Edits to a nanobody against the hydrolase PPSC2_05775

The target is the bacterial protein PPSC2_05775, a UPF0173 metal-dependent hydrolase, and the binder is a nanobody that meets it through three loops: CDR1, CDR2 and CDR3.

Target sequence: MKITYYGHSVVLVEAEGKRIIIDPFLTGNPKATIQAEDIQVDAVLLTHGHADHFGDAVEIAKRNDCPVIAVAELAEYCSSLGTKAHGMNLGGGHQFDGFHVKFTLAFHSSSLTVNGQAIYMGEPAGILLTMGGKTFFHAGDTGLFGDMRLIGETNSIDAAVLPIGDGYTMGPEDALLAAKWLRASRVIPVHYNTFPGIEQDGDGFCDRLHKEGIEGKALKPGESLEF
Starting nanobody sequence: DVQLVESGGGSVQAGGSLRLSCAASGRYFGLFTFAWFRQAPGKEREFVVAIELILKDKSYADSVKGRFTISVDNAKDTVYLQMNSLKPEDTAVYYCAAKFFEHTGRDDFDYWGLGTQVTVSS

Here is the predicted structure of the unmutated complex.
């Protein structure tokens, strides 16, 4: 499985000829190293509806003639914009051609501004993506919560991305504990240094993971990890 | 931190047009919501129009719908307000304002320009 990080929370996952992008905020992302029009994927996954995750989802899905996979209300919104969409919800899983998706709890909120008004986009989610016999966990935007132990006990997570930005999500201290509870083999910090108020030391966080016996890597935008 | 500089104000006759510019300096242009506000003498500042730049979500005050258009030039980090079919009641100082897209409240903006005068004569 190959994981490519494009900044903020944007992750491309590749295995066995399938390509899946998660939270494709590329246009207007100051960290992005790729343009939305250059993305070729079999599906777009969304953790939640906030603009810095929703991003280019509909444009990418239309160009690739592929679905947006999200929780019910967010999938319905995407469908109303003319794209293929597959609605799911928290705790549900579905087998697609060459990959499996399961939505988990995330401790956050989910809305999108439409005509100046915040519109409910369903519950925020984490994503368990299984491809080529490997399981990747995208935590989305979340605080620390106890059921991360349940996620770790019931899944073998080969790699996870965890937000460390603080303020809008958990910070590095809580993310370290989340990494231990999830039992992830590898952890990549995300959702930091994109805008003011979420400045963090990604390498310092990974040093703390290593002291706990957890493999961690702070990917630069455009960098990949293969396992 | 961002700094905002308005330009393009002036005097026109009723039915005329003006284009205001708001040049932004600083990082993170694409992560902002930009708005135009206006204040006539002896009146409270009022909302005119906003754009959230991540998804280009626009909202207009009812008094300017169909006459005013907000747009953006990402290459120049500049927001524009095209004002058509101007009326004497559009006479005001026009302010550019900005906030990060996650900040809530229509009138709760973090950064403000010094304003540009628009005068519409009968």

Residues are numbered sequentially along each chain as shown. Both the structures and the outcomes here are computed, not measured, so every statement about binding is a prediction.

The site on the target is mostly loops. One part is greasy, with F25, P30, F195 and P196. Beside it run A51, D52, F54 and G55, where D52 carries a negative charge. A strand, L112 to V114, leads into N115 and G116, and Y168 lies in another loop. Each candidate below is made from the parent sequence, meaning the best design so far.

1. Problem: The first candidate carries L31→V in CDR1, S59→V in CDR2 and E102→L in CDR3. What happens when one greasy side chain shrinks and two polar ones turn greasy?

Solution: The candidate is predicted to bind better than the starting design and becomes the parent sequence. L31 touches the target's F25, P30 and F195, while V31 keeps only F25. S59 just grazes N115 and G116, whereas V59 rests firmly on N115. E102 sits near D52, another negative charge, and also contacts Y168; L102 keeps Y168. Removing that repulsion probably helps, though the three edits are not separated.

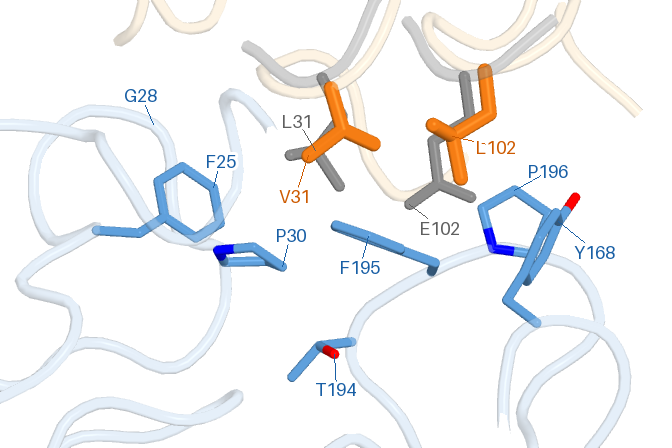
L31→V and E102→L near the target's F25, P30, Y168 and F195, with the old side chains in gray, the new ones in orange and the target in blue. In every panel, a dashed line is a polar contact in that particular model; a bond that most other predictions lack is treated as absent in the text.

2. Problem: Now take K58→T in CDR2 with F100→L in CDR3. Can the binder give up a long charged chain and an aromatic ring?

Solution: Predicted affinity is higher, and this candidate is the new parent sequence. K58 only grazes the target's N115, and T58 has no lasting contact. F100 touches Y168, F195 and P196; L100 keeps the first two. Nearby, L102 now reaches F195 as well. That added greasy contact may offset the lost one, but the contacts do not show which edit matters.

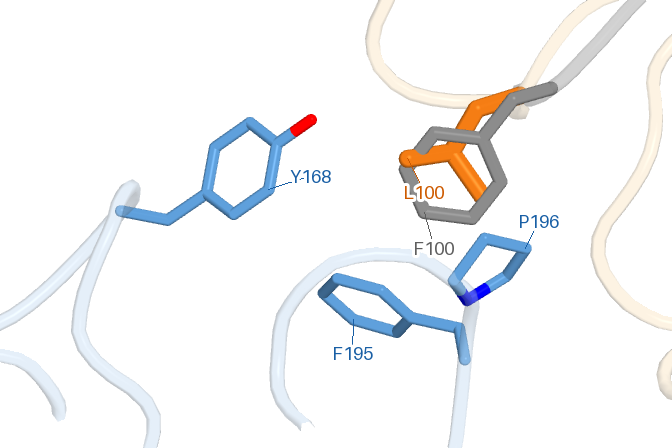
F100→L beside the target's Y168, F195 and P196.

3. Problem: Two neighbors in CDR1 change together, T33→I and F34→Y. Does it matter what these positions carry?

Solution: The pair is predicted to be tolerated, scoring about level with the parent sequence, which stays in place. Neither position has a lasting contact with the target before or after the edits. The likely reason is simply that these side chains do not take part in the interface.

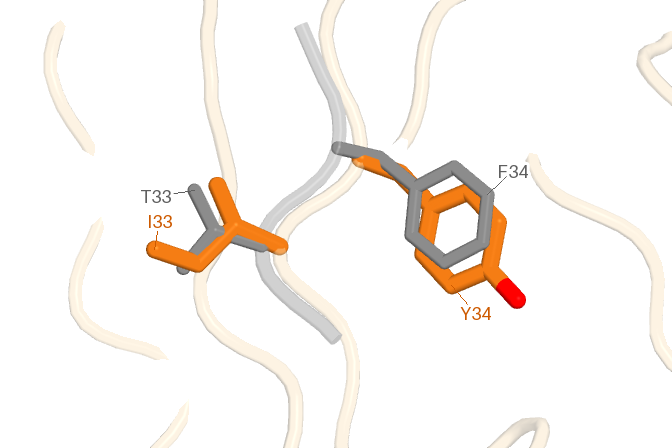
T33→I and F34→Y, with no target residue close enough to be drawn.

4. Problem: E52→Q in CDR2 and D108→N in CDR3 each swap an acid for its neutral relative. Is the lost charge noticed?

Solution: Hardly: the candidate scores about the same as the parent sequence, which is kept. Residue 52 brushes the target's A51 as either E or Q, and residue 108 has no steady contact in either form. A51 has no charge to answer, which fits the flat result.

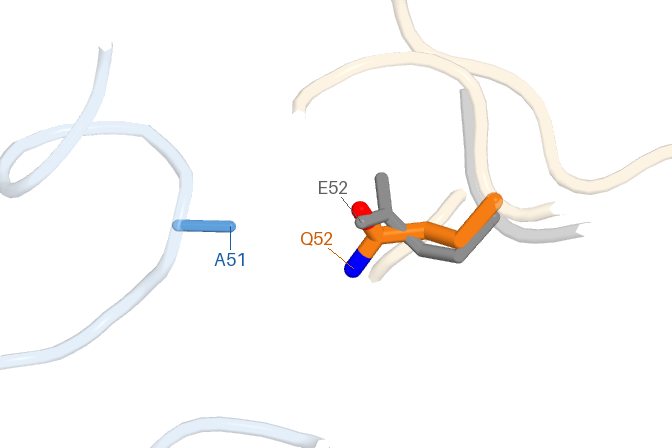
E52→Q near the target's A51.

5. Problem: G30→S adds a small polar side chain in CDR1, while L55→M puts a longer, more flexible one in CDR2. What do they do together?

Solution: This candidate is expected to enhance affinity, and it replaces the parent sequence. S30 settles on the target's G28, which G30 merely grazes. L55 touches A51, F54, G55 and L112, while M55 keeps A51 and F54. One contact is firmed up and two are lost, so the contacts alone do not explain the gain or assign it to either edit.

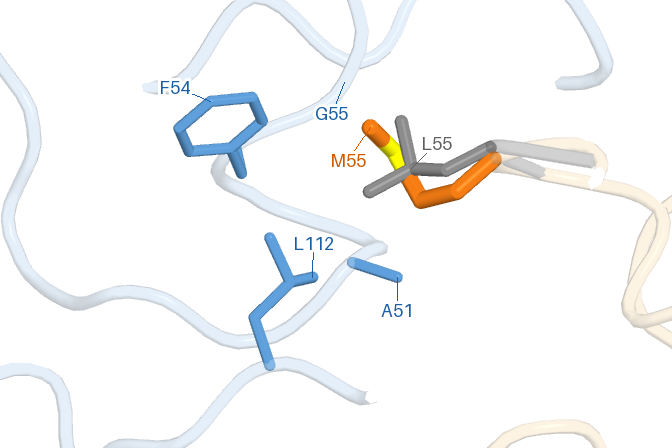
L55→M near the target's A51, F54, G55 and L112.

6. Problem: I54→Y places a bulky ring in CDR2, and L100→K places a charge in CDR3. Can the site take both?

Solution: Together they are predicted to be strongly damaging, so the parent sequence stands. I54 rests on the target's F25 and A51, and L100 on Y168 and F195. In the candidate, neither new side chain is placed reliably by the model, so no replacement contacts can be read. A charged lysine is probably a poor match for greasy F195, but the pair leaves blame undivided.

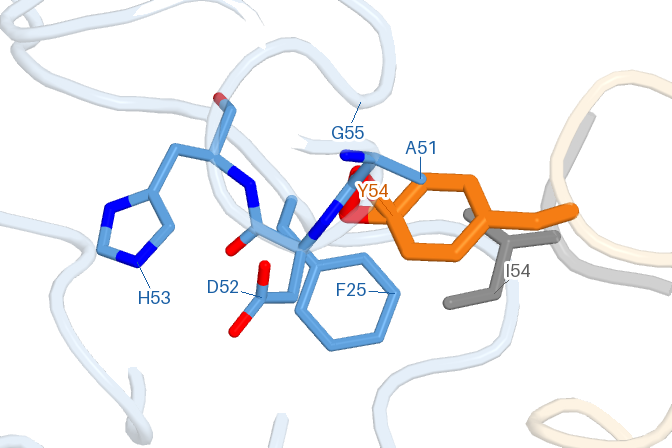
I54→Y near the target's F25, A51, D52 and G55.

7. Problem: What if side chains are cut back instead? Y28→V trims CDR1, and L100→G strips CDR3 at that position.

Solution: The candidate is predicted to bind far worse, and the parent sequence is unchanged. Y28 covers the target's P30, T194, F195 and P196, while L100 covers Y168 and F195. The model gives no dependable placement for V28 or G100. Both edits remove greasy surface, which likely costs contact with F195, a residue the two original side chains share.

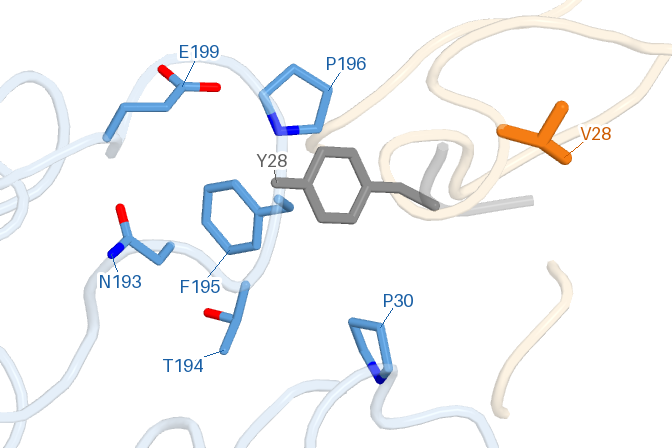
Y28→V, laid onto the earlier design's pose, near the target's P30, T194, F195 and P196.

8. Problem: Within CDR2, M55→V shortens one side chain and V59→Q makes another polar. How sensitive is this loop?

Solution: Very, by the prediction: the candidate scores far below the parent sequence, which remains. M55 sits against the target's A51 and F54, but V55 only skims A51, F54, L112 and T113. V59 rests on N115, while Q59 only skims N115 and G116. Shorter V55 probably fills the space less well, though the change at 59 may contribute too.

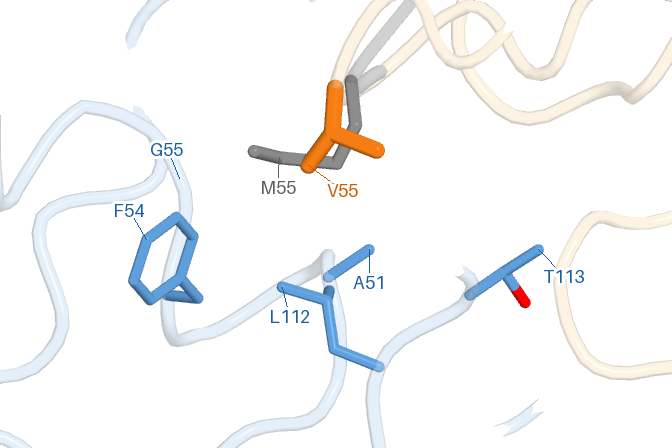
M55→V near the target's A51, F54, G55, L112 and T113.

9. Problem: Three mild swaps come at once: F32→L in CDR1, with L100→V and F101→Y in CDR3. Does keeping the general character keep the binding?

Solution: No, this candidate is predicted to bind worse, and the parent sequence holds. F32 rests on the target's P196, which L32 only grazes. L100 touches Y168 and F195; V100 trades Y168 for P196. Y101 keeps the contacts of F101 with A51, D52 and F195 and adds a hydrogen bond to the backbone of A51, while V31 gains F195. These gains do not make up the difference, perhaps because the smaller side chains at 32 and 100 cover less.

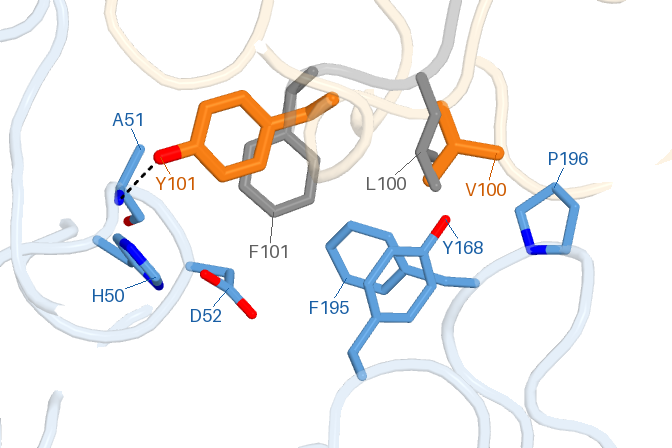
L100→V and F101→Y near the target's A51, D52, Y168, F195 and P196.

10. Problem: V31→L restores the starting residue in CDR1, while M55→G removes a whole side chain from CDR2. Which way does the balance fall?

Solution: Predicted affinity is much lower, and the parent sequence stays. L31 regains the target's P30 and F195 alongside F25. G55, however, only grazes A51, where M55 covers A51 and F54, and F32 loses its contact with P196. The absence of any side chain at 55 is a plausible cause, but L31 is not cleared by this test.

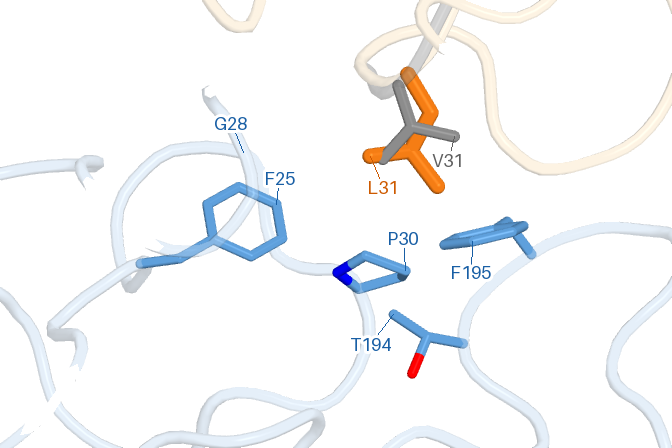
V31→L near the target's F25, G28, P30 and F195.

11. Problem: Two aromatic residues go: F32→V in CDR1 and F101→K in CDR3. Could the lysine benefit from the negative charge of the target's D52?

Solution: Apparently not, since the candidate is expected to reduce affinity sharply, and the parent sequence is retained. F32 contacts the target's P196, and F101 contacts A51, D52 and F195. Neither V32 nor K101 is positioned with any certainty. Losing two greasy rings probably outweighs any attraction between opposite charges.

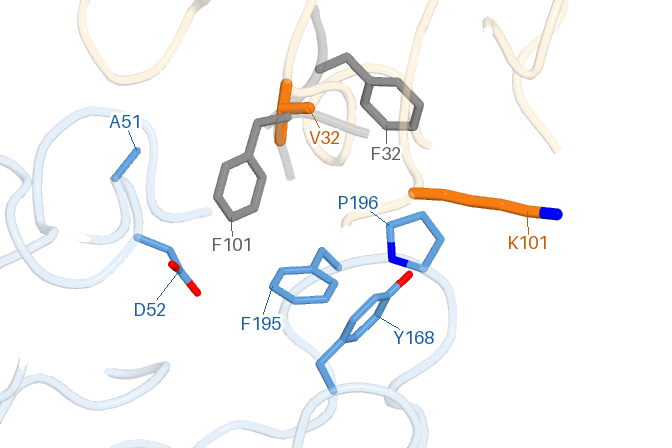
F32→V and F101→K, laid onto the earlier design's pose, near the target's A51, D52, F195 and P196.

12. Problem: One edit falls in each loop: Y28→L in CDR1, I54→K in CDR2 and L102→R in CDR3. What do two new positive charges and a lost ring do?

Solution: The set is predicted to be severely damaging, leaving the parent sequence as it was. Y28 covers the target's P30, T194, F195 and P196; I54 covers F25 and A51; L102 covers Y168 and F195. None of the three replacements has a trustworthy placement. Charged side chains likely suit these greasy surroundings badly, although the edits cannot be ranked.

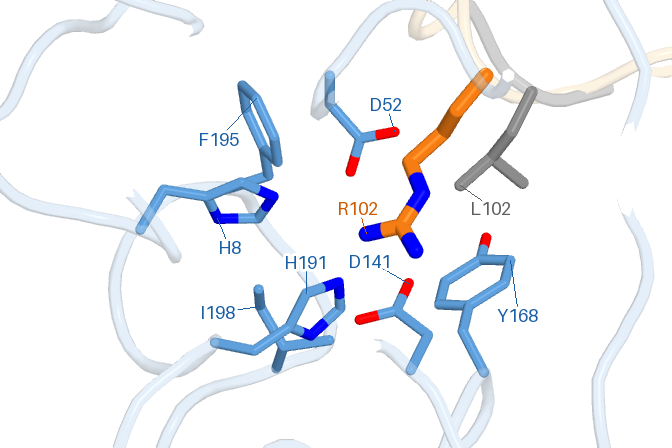
L102→R near the target's D52, D141, Y168 and F195.

13. Problem: V59→H in CDR2 joins F101→N and H103→M in CDR3. Can a new polar contact pay for changes elsewhere?

Solution: This candidate scores below the parent sequence, which is kept. H59 holds the target's N115 and adds G116, V31 gains F195, and L100 gains P196. Against that, N101 has no lasting contact where F101 touches A51, D52 and F195, and M103 loses the hydrogen bond H103 makes with Y168. Small, polar N101 is probably a weak substitute for a ring.

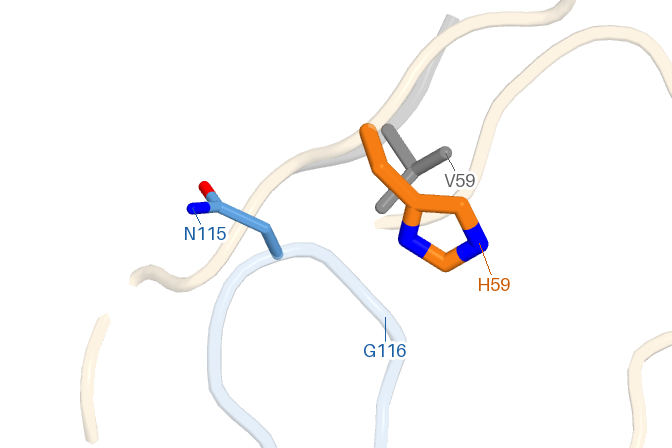
V59→H near the target's N115 and G116.

14. Problem: Y28→D puts a negative charge in CDR1, and V59→T adds a hydroxyl in CDR2. Is a polar touch welcome at either place?

Solution: The pair is predicted to bind worse, so the parent sequence continues. Y28 touches the target's P30, T194, F195 and P196, but D28 keeps only P30. T59 gives up the packing of V59 on N115 and forms a hydrogen bond to the backbone of G116. Small, charged D28 likely cannot replace the greasy cover of tyrosine, and the new bond does not rescue the pair.

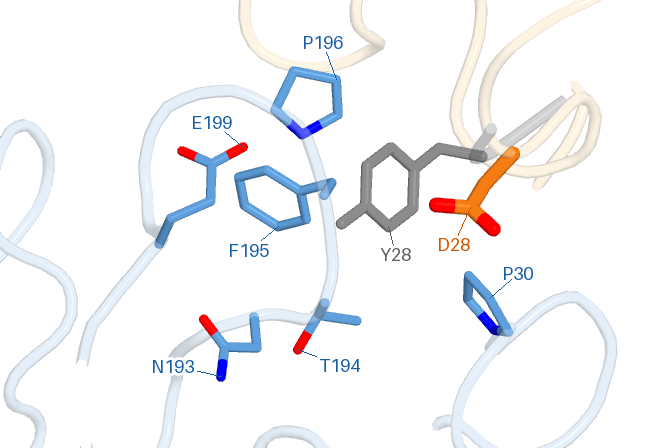
Y28→D near the target's P30, T194, F195 and P196.

15. Problem: Stay greasy but change the shape: Y28→L and V31→P, both in CDR1. Is greasiness enough?

Solution: It seems not, as predicted affinity is lower and the parent sequence remains. L28 only skims the target's P30, losing T194, F195 and P196. P31 swaps F25 for F195, and F101 in CDR3 lets go of F195. Leucine lacks the ring and reach of tyrosine, a likely part of the loss, while the share due to P31 is unknown.

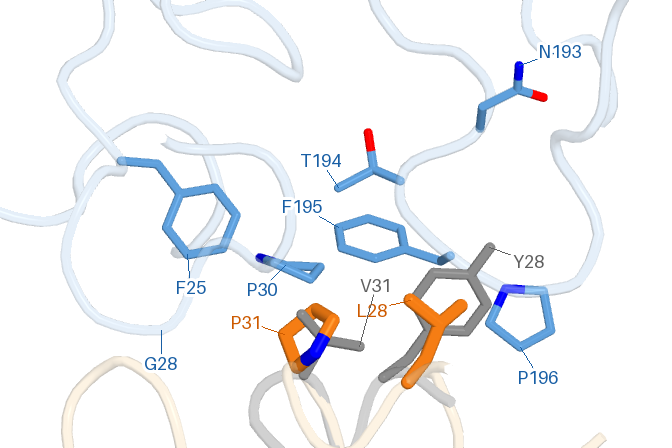
Y28→L and V31→P near the target's F25, P30, T194, F195 and P196.

16. Problem: M55→Y and D57→Q both alter CDR2. Can new hydrogen bonds at one position cover for a lost charge at the other?

Solution: The candidate is predicted to bind far worse, and the parent sequence is not replaced. Y55 stays on the target's A51 and bonds to the backbone of A51 and G55, but it loses F54. D57 sits against T113, V114 and N115 and bonds to the backbone of N115 and G116; Q57 only grazes the first three. I54 also loses A51 and V59 loses N115, while Y28 gains N193. The lost bonds of D57 probably weigh heavily, though Y55 may also do harm.

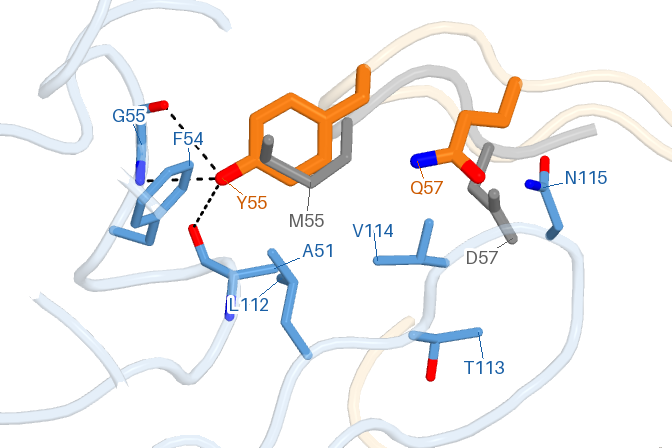
M55→Y and D57→Q near the target's A51, F54, G55, T113, V114 and N115.

17. Problem: In CDR3, L100→I is a subtle change of shape, while F101→G removes a ring entirely. What does the loop lose?

Solution: The candidate is predicted to bind worse, and the parent sequence stands. I100 exchanges the target's Y168 for P196 and keeps F195. G101 has no steady contact, where F101 touches A51, D52 and F195. L102 loses both Y168 and F195, and H103 moves its hydrogen bond from Y168 to T113. V31 gains F195, but the missing ring at 101 plausibly leaves a larger gap.

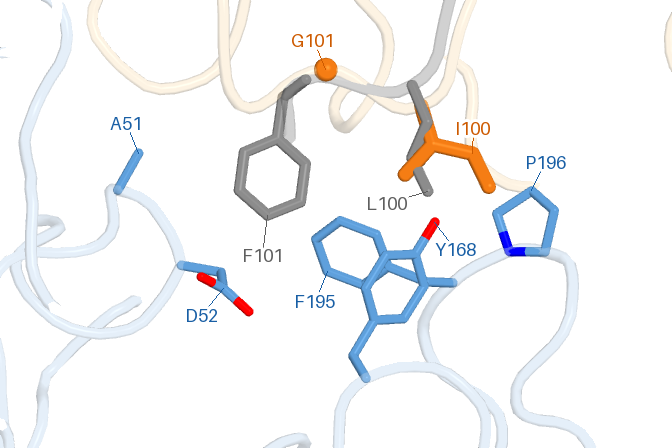
L100→I and F101→G near the target's A51, D52, Y168, F195 and P196.

The best design is therefore the candidate from problem 5. It differs from the start by G30→S, L31→V, L55→M, K58→T, S59→V, F100→L and E102→L, and it is predicted to bind far better.

Final nanobody sequence: DVQLVESGGGSVQAGGSLRLSCAASGRYFSVFTFAWFRQAPGKEREFVVAIELIMKDTVYADSVKGRFTISVDNAKDTVYLQMNSLKPEDTAVYYCAAKLFLHTGRDDFDYWGLGTQVTVSS

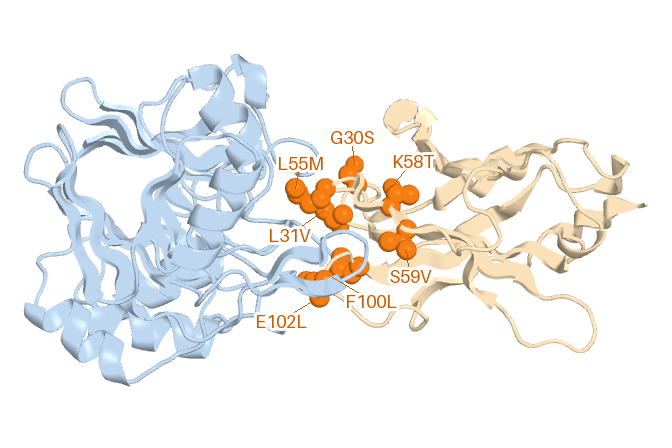
The whole final complex, with the target in pale blue, the binder in pale orange and the side chains that differ from the start as orange spheres.

What does this target want from a binder? The predictions favor a greasy surface around the target's F195, built from Y28, L100, F101 and L102, with F32 beside it on P196. At 28, V, L and D all appear in weaker candidates, so a large aromatic residue looks safest. At 100, leucine is favored; F also serves in an earlier parent, while V, I, G and K all come in losing combinations. At 101, keep phenylalanine: even tyrosine, with its added hydrogen bond, arrives in a weaker set. At 102, a greasy residue seems better than a charge of either sign.

In CDR2, the predictions favor I54 against F25 and A51, and M55 against A51 and F54. D57 deserves protection for its bonds to the backbone of N115 and G116. V59 does well on N115, and the polar replacements tried there bring no overall gain. In CDR1, V31 is enough on F25, and more contacts from leucine do not guarantee more affinity. S30 and H103 are reasonable to keep, on thinner evidence.

Avoid charges in the greasy patch, and avoid stripping side chains at 55, 100 or 101. Positions 33, 34, 52 and 108 appear free to vary, at least for the swaps tried. Nearly all these edits were tested in groups, so each lesson about a single position remains tentative.